User: What surface does this minibinder cover? Its target is a DUF433 domain-containing protein from an unclassified Moorena.

Target: MSIQQITTEYIAIDPDYCYGKPRIAGTRMPVAAIAEMYLEMKESLEEIAHKYDLSLAQVHGAMAYYTKGNREQGTGNRE

Starting binder: SSAISAKAIAKVPEILIVAFSKKDLKAEDVFSKIDELKDSLKDVDSPEEVAEKIIEIGKELGAEEEAEEAAEKAVEKVKEIEEE

The predicted pose of the binder on its target:
Amino acid sequence: MSIQQITTEYIAIDPDYCYGKPRIAGTRMPVAAIAEMYLEMKESLEEIAHKYDLSLAQVHGAMAYYTKGNREQGTGNRE
Amino acid sequence: SSAISAKAIAKVPEILIVAFSKKDLKAEDVFSKIDELKDSLKDVDSPEEVAEKIIEIGKELGAEEEAEEAAEKAVEKVKEIEEE
């Protein structure tokens, strides 16, 4: 495939869109935005889903993707 | 001109979405303003112009405080990417 769209169940990656940053499939919501709201701002996933008209499955999928990416990048080293 | 790279511009939507999450706004209004911003950022030459455009959409959304915070973070991030 010349254009790589790497998707999980809920995630879309398009090299030609937003510098290839992952987003929730079918939306304009970046995964990184979900992660920051949940981890840094301490918003619940339910609040995030409600504010941005997302399902709980979508926001959990984004966090699962984010967590997997962190683990695979050797996040055992400190931030 | 190419004063601000695509990599730096791509960080701005994340910052705005996080900042505007503090306000009870309709998601489509936020995303529509971010799309407008991304188009206008193609022509900016400095981080200060990025901040001006962020504040402008904050006024349009009734979220000026959130936009000012986002503008500060966006300027810092853009300078970081462009300098390093």
């Amino acid at each position: 495939m010349s254009i790589q769209q790497i998707t999980t169940e809920y995630i879309a990656i398009d090299p030609d869109y937003c510098y290839g940053k992952p987003r929730i499939a079918g939306t304009r919501m970046p995964v990184a935005a979900i992660a920051e709201m949940y981890l840094e701002m301490k918003e619940s996933l339910e609040e995030i889903a409600h504010k941005y008209d997302l399902s709980l499955a979508q926001v959990h999928g984004a966090m699962a993707y984010y967590t997997k990416g962190n683990r695979e990048q050797g996040t055992g080293n400190r931030e | 001109s190419s004063a601000i790279s695509a990599k730096a511009i791509a960080k701005v939507p994340e910052i705005l979405i996080v900042a505007f999450s503090k306000k009870d706004l309709k998601a489509e209004d936020v995303f529509s303003k971010i799309d407008e911003l991304k188009d206008s950022l193609k022509d900016v030459d400095s981080p200060e112009e990025v901040a001006e455009k962020i504040i402008e959409i904050g006024k349009e959304l009734g979220a000026e405080e959130e936009a000012e915070e986002a503008a500060e973070k966006a300027v810092e991030k853009v300078k970081e990417i462009e300098e390093e």

Expert: Two binder helices cover a largely nonpolar patch formed by target M29, P30, A33, M37, M41 and Y52, bordered by Y19 and the charged K21, R28 and E43. All structures and outcomes here come from comparing predicted interfaces, not from measurement. Each step changes the best binder so far, the incumbent.

User: What do S21T and F31E do?

Expert: Binder S21 touches target M37 and hydrogen-bonds with E43, K51 and Y52; binder F31 lies against target R28, M29 and Y52. The variant underperforms badly in silico and has no reliable placement. A charge on nonpolar surface or crowding by threonine could be responsible.

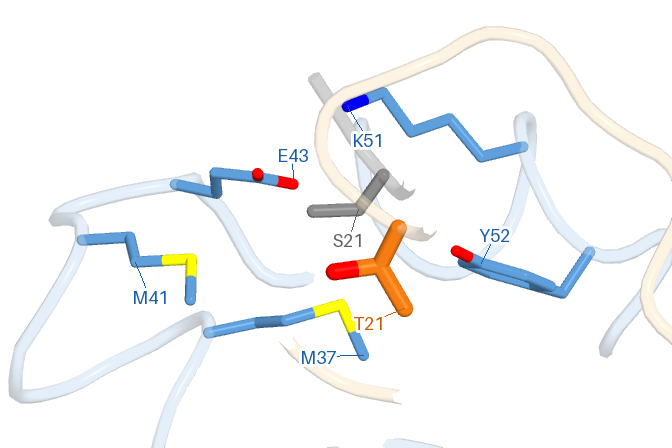
S21T near target E43 and Y52, with the old side chain gray, the new orange and target residues blue. These views use one predicted model apiece and draw its polar contacts as dashes; some don't hold up in repeat predictions, and the text doesn't count them.

User: And E14D with I17V?

Expert: E14 forms a salt bridge with target K21, while I17 sits among target M29, P30, A33 and Y52. The pair scores far below the incumbent, and its docking is uncertain. Both side chains shorten, perhaps losing reach.

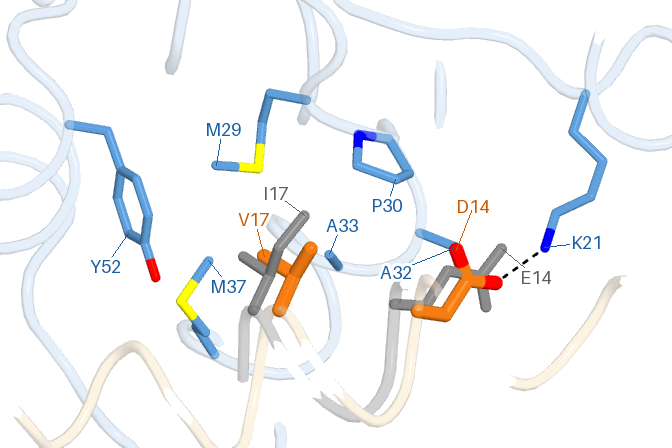
I17V and E14D beside target K21, P30 and Y52.

User: What about I17L with K22F?

Expert: I17 occupies that central patch, and K22 rests on target M41. The modelled interface deteriorates sharply, leaving no trustworthy contacts to explain why.

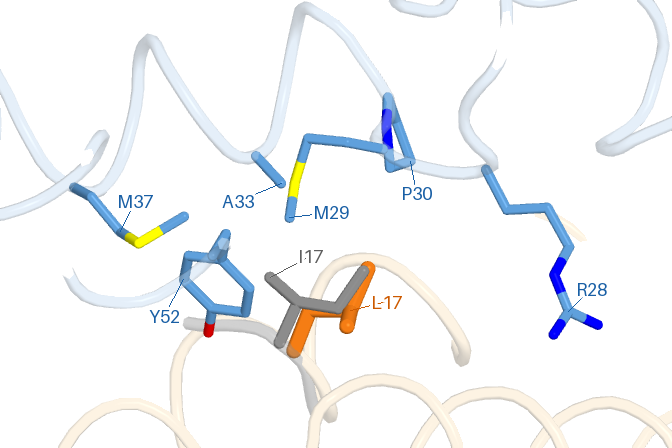
I17L among target M29, P30 and Y52.

User: Suppose I17L comes with S21E?

Expert: Both original residues touch target Y52, and the serine also bonds to target E43. This design is inferior by the score, with no settled binding mode. The new glutamate may repel E43.

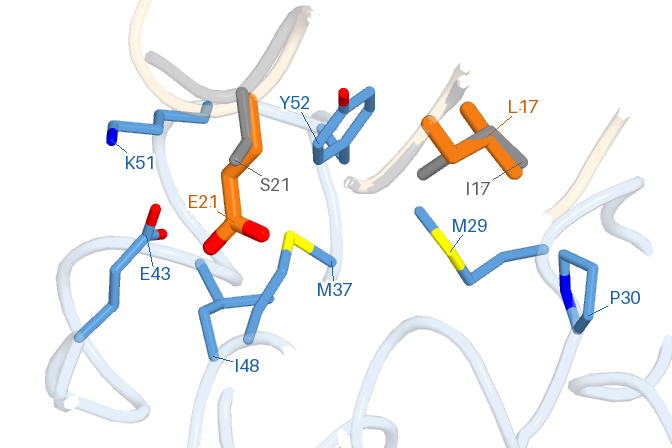
I17L and S21E overlaid on the earlier pose, near target E43 and Y52.

User: How do S21G and K22W fare?

Expert: These neighbours cover target M37 and M41, respectively. Replacing them is expected to reduce affinity greatly. No dependable complex emerges; glycine may loosen the helix, or tryptophan may be too bulky.

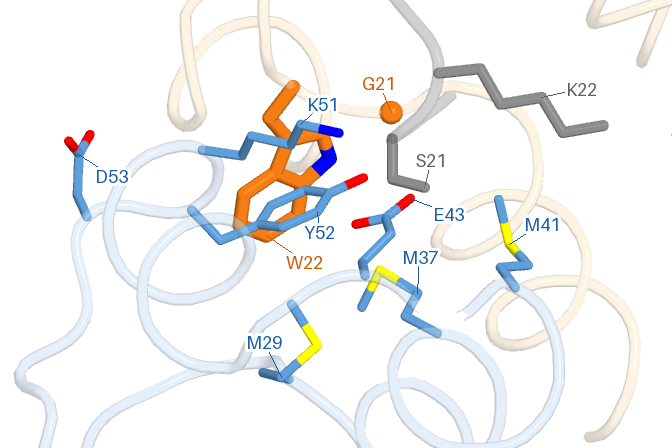
S21G and K22W overlaid on the earlier pose, near target M37 and M41.

User: What happens with I17L and K38E?

Expert: I17 lies in the central patch, whereas K38 only grazes target Y17. The variant outperforms the start in silico and becomes the incumbent. Leucine keeps target M29, P30 and Y52 but leaves A33. Binder V30 gains target Y52, and binder E28 loses its salt bridge to target R28. Leucine may seat the helices better, and E38, though scarcely in contact, may complement R28's charge. Neither change can be credited alone.

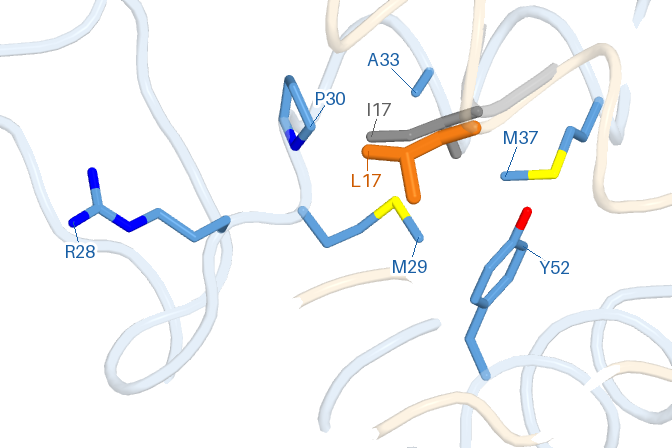
I17L beside target M29, P30, A33 and Y52.

User: From there, what about L17I and V18I?

Expert: L17 touches target M29, P30 and Y52, and V18 touches target A33, E36, M37 and M41. The result is far inferior by the score. I17 regains target A33, but I18 loses both methionines and binder S21 loses its bond to target E43. Extra bulk at position 18 may lift this stretch of helix.

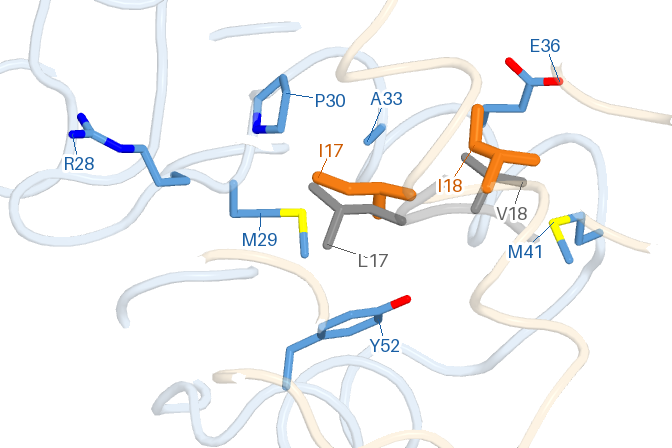
L17I and V18I near target A33, E36 and Y52.

User: And K11V with F31I?

Expert: K11 sits near the like-charged target K21, and F31 covers target R28, M29 and Y52. This step scores far below the incumbent. Neither new residue holds a steady contact, so losing the ring plausibly outweighs any relief of repulsion.

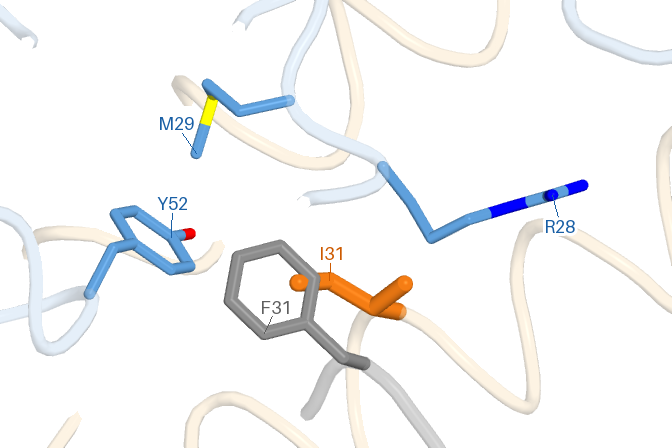
F31I beside target R28, M29 and Y52.

User: What follows from E14L and F31D?

Expert: E14 now rests on target P30, with F31 still on target R28, M29 and Y52. The pair underperforms severely in silico and cannot be placed reliably. Aspartate is probably a poor substitute for a packed ring, though leucine may contribute.

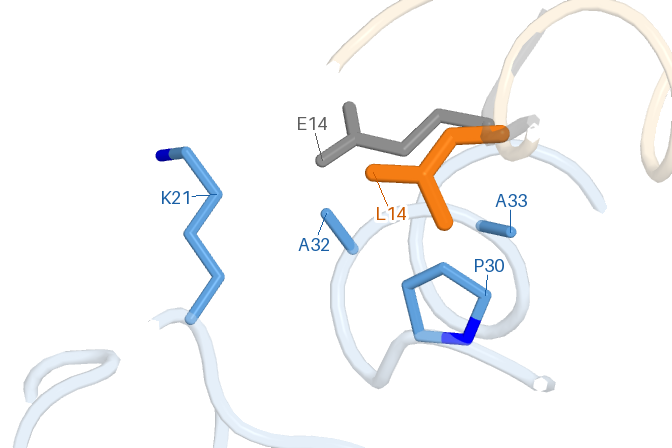
E14L overlaid on the earlier pose, near target K21 and P30.

User: How about A10V and L17V?

Expert: A10 touches target C18, and L17 spans target M29, P30 and Y52. The modelled interface deteriorates. V10 moves to target Y19 and K21, V17 trades target P30 for A33, and binder V18 and S21 both leave target M37. The shorter residue at 17 may shift the helix.

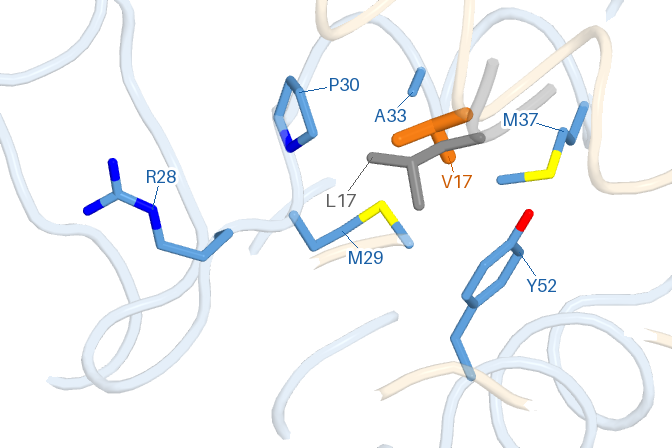
L17V among target M29, P30, A33 and Y52.

User: What do K7R and F31Y give?

Expert: K7 leans on target Y19, and F31 on target R28, M29 and Y52. The variant scores about level with the incumbent, which stays. Arginine keeps Y19, while the new tyrosine packs only on Y52 and hydrogen-bonds to its backbone, possibly offsetting the lost packing.

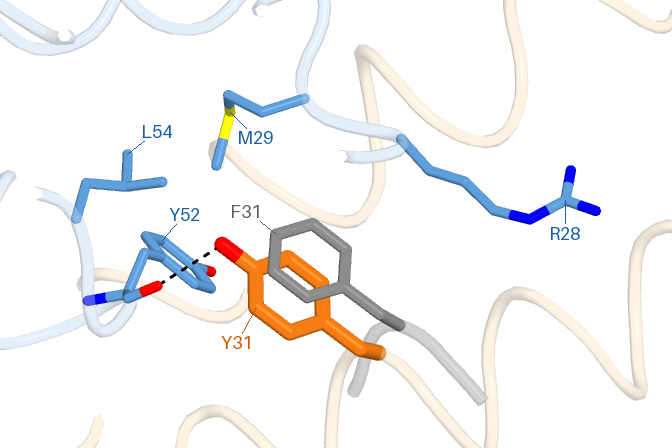
F31Y near target R28, M29 and Y52.

User: And F20Y with K22Q?

Expert: F20 just brushes target Y52, and K22 contacts target M41. Predicted affinity is essentially unchanged, so neither is kept. Y20 remains marginal; Q22 retains M41 and adds a hydrogen bond to target E43, perhaps too exposed to matter.

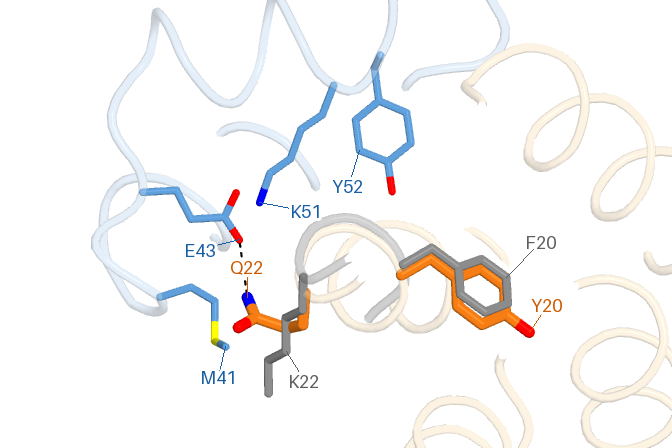
K22Q and F20Y beside target M41, E43 and Y52.

User: What about F20S and D35E?

Expert: F20 hardly meets the target, but D35 packs against target R28 and forms a salt bridge with it. A large drop in affinity is expected, and the binding geometry is unresolved. Serine might weaken the binder's own packing, but contacts cannot settle this.

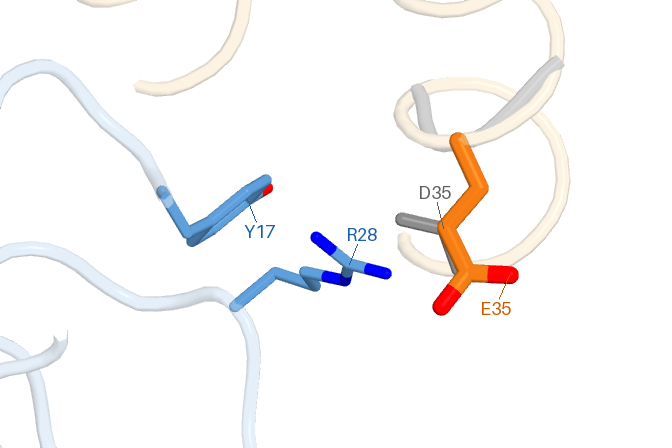
D35E overlaid on the earlier pose, near target Y17 and R28.

User: Suppose A10V comes with D35A?

Expert: A10 meets target C18, and D35 pairs with target R28. The design performs about the same in silico, and the incumbent stands. V10 adds target Y19, while A35 almost loses R28. The salt bridge seems dispensable, unless valine compensates.

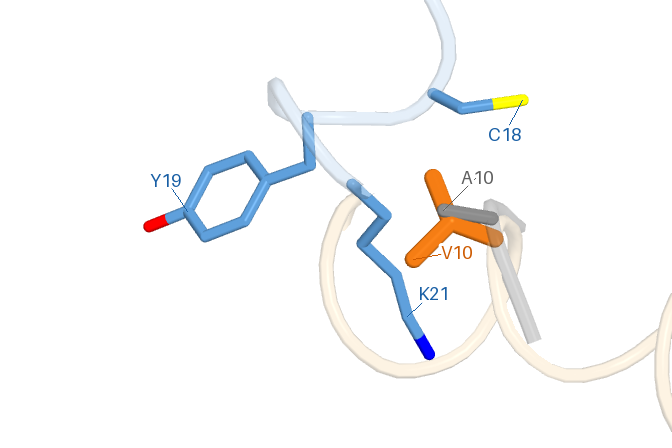
A10V beside target C18, Y19 and K21.

User: How do L17I and S21A compare?

Expert: Both old residues contact target Y52, and S21 bonds to target E43. They give way to a variant scoring far lower. I17 regains target A33, but A21 lacks the hydrogen bonds to E43 and Y52, and binder V30 leaves Y52. The serine hydroxyl and leucine's shape may both matter.

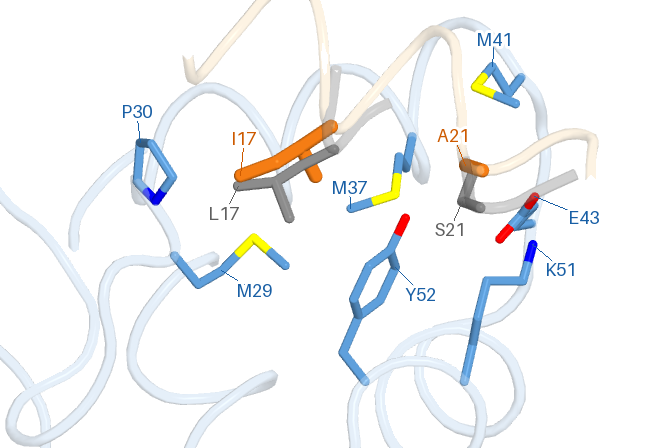
L17I and S21A near target M37, E43 and Y52.

User: And V18W with D35L?

Expert: V18 nestles among target A33, E36, M37 and M41, while D35 holds target R28. The modelled interface deteriorates greatly, with no credible arrangement. Tryptophan probably overfills valine's space, although its effect is not isolated.

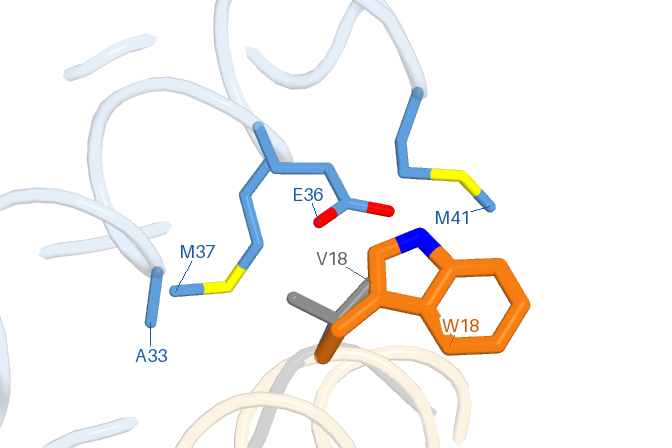
V18W overlaid on the earlier pose, among target A33, E36, M37 and M41.

User: What do F20L and D35P do?

Expert: F20 skims target Y52, and D35 pairs with target R28. The variant is superior by the score, and both changes are kept. L20 stays peripheral, and P35 touches R28 without a salt bridge. Binder I34 also reaches R28, and binder I9 and P13 replace K7 on target Y19. Proline may reshape the second helix, or leucine may repack the binder.

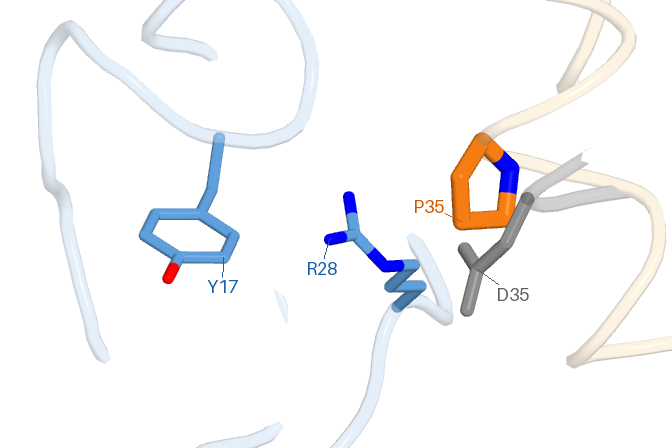
D35P beside target Y17 and R28.

User: Which design is best overall?

Expert: The one carrying I17L, F20L, D35P and K38E. It scores far above the start, with a confidently predicted interface in which binder E38 forms a salt bridge with target R28.

Final binder: SSAISAKAIAKVPEILLVALSKKDLKAEDVFSKIPELEDSLKDVDSPEEVAEKIIEIGKELGAEEEAEEAAEKAVEKVKEIEEE

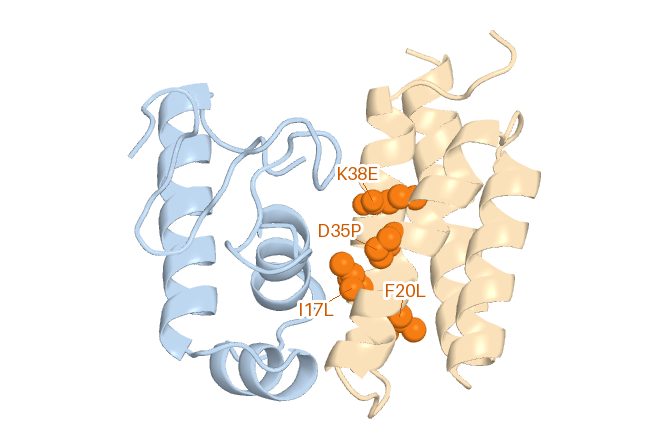
The final complex, with the target pale blue, the binder pale orange and changed side chains as orange spheres.

User: What does this target want from a binder?

Expert: The predictions favor closely fitted nonpolar side chains: leucine at binder position 17 against target M29, P30 and Y52, valine at 18 against target M37 and M41, and an aromatic ring at 31 beside target Y52. They also favor serine at 21, small and able to hydrogen-bond to target E43.

At the edges, the best model packs binder I9, A10 and P13 on target Y19, and surrounds target R28 with binder I34, P35 and E38, so position 35 need not be acidic.

Since changes come in pairs, single-position lessons are inferences. Still, the predictions argue against β-branched residues at 17, extra bulk at 18, replacing serine at 21, large aromatics at 22, and acidic or aliphatic residues at 31.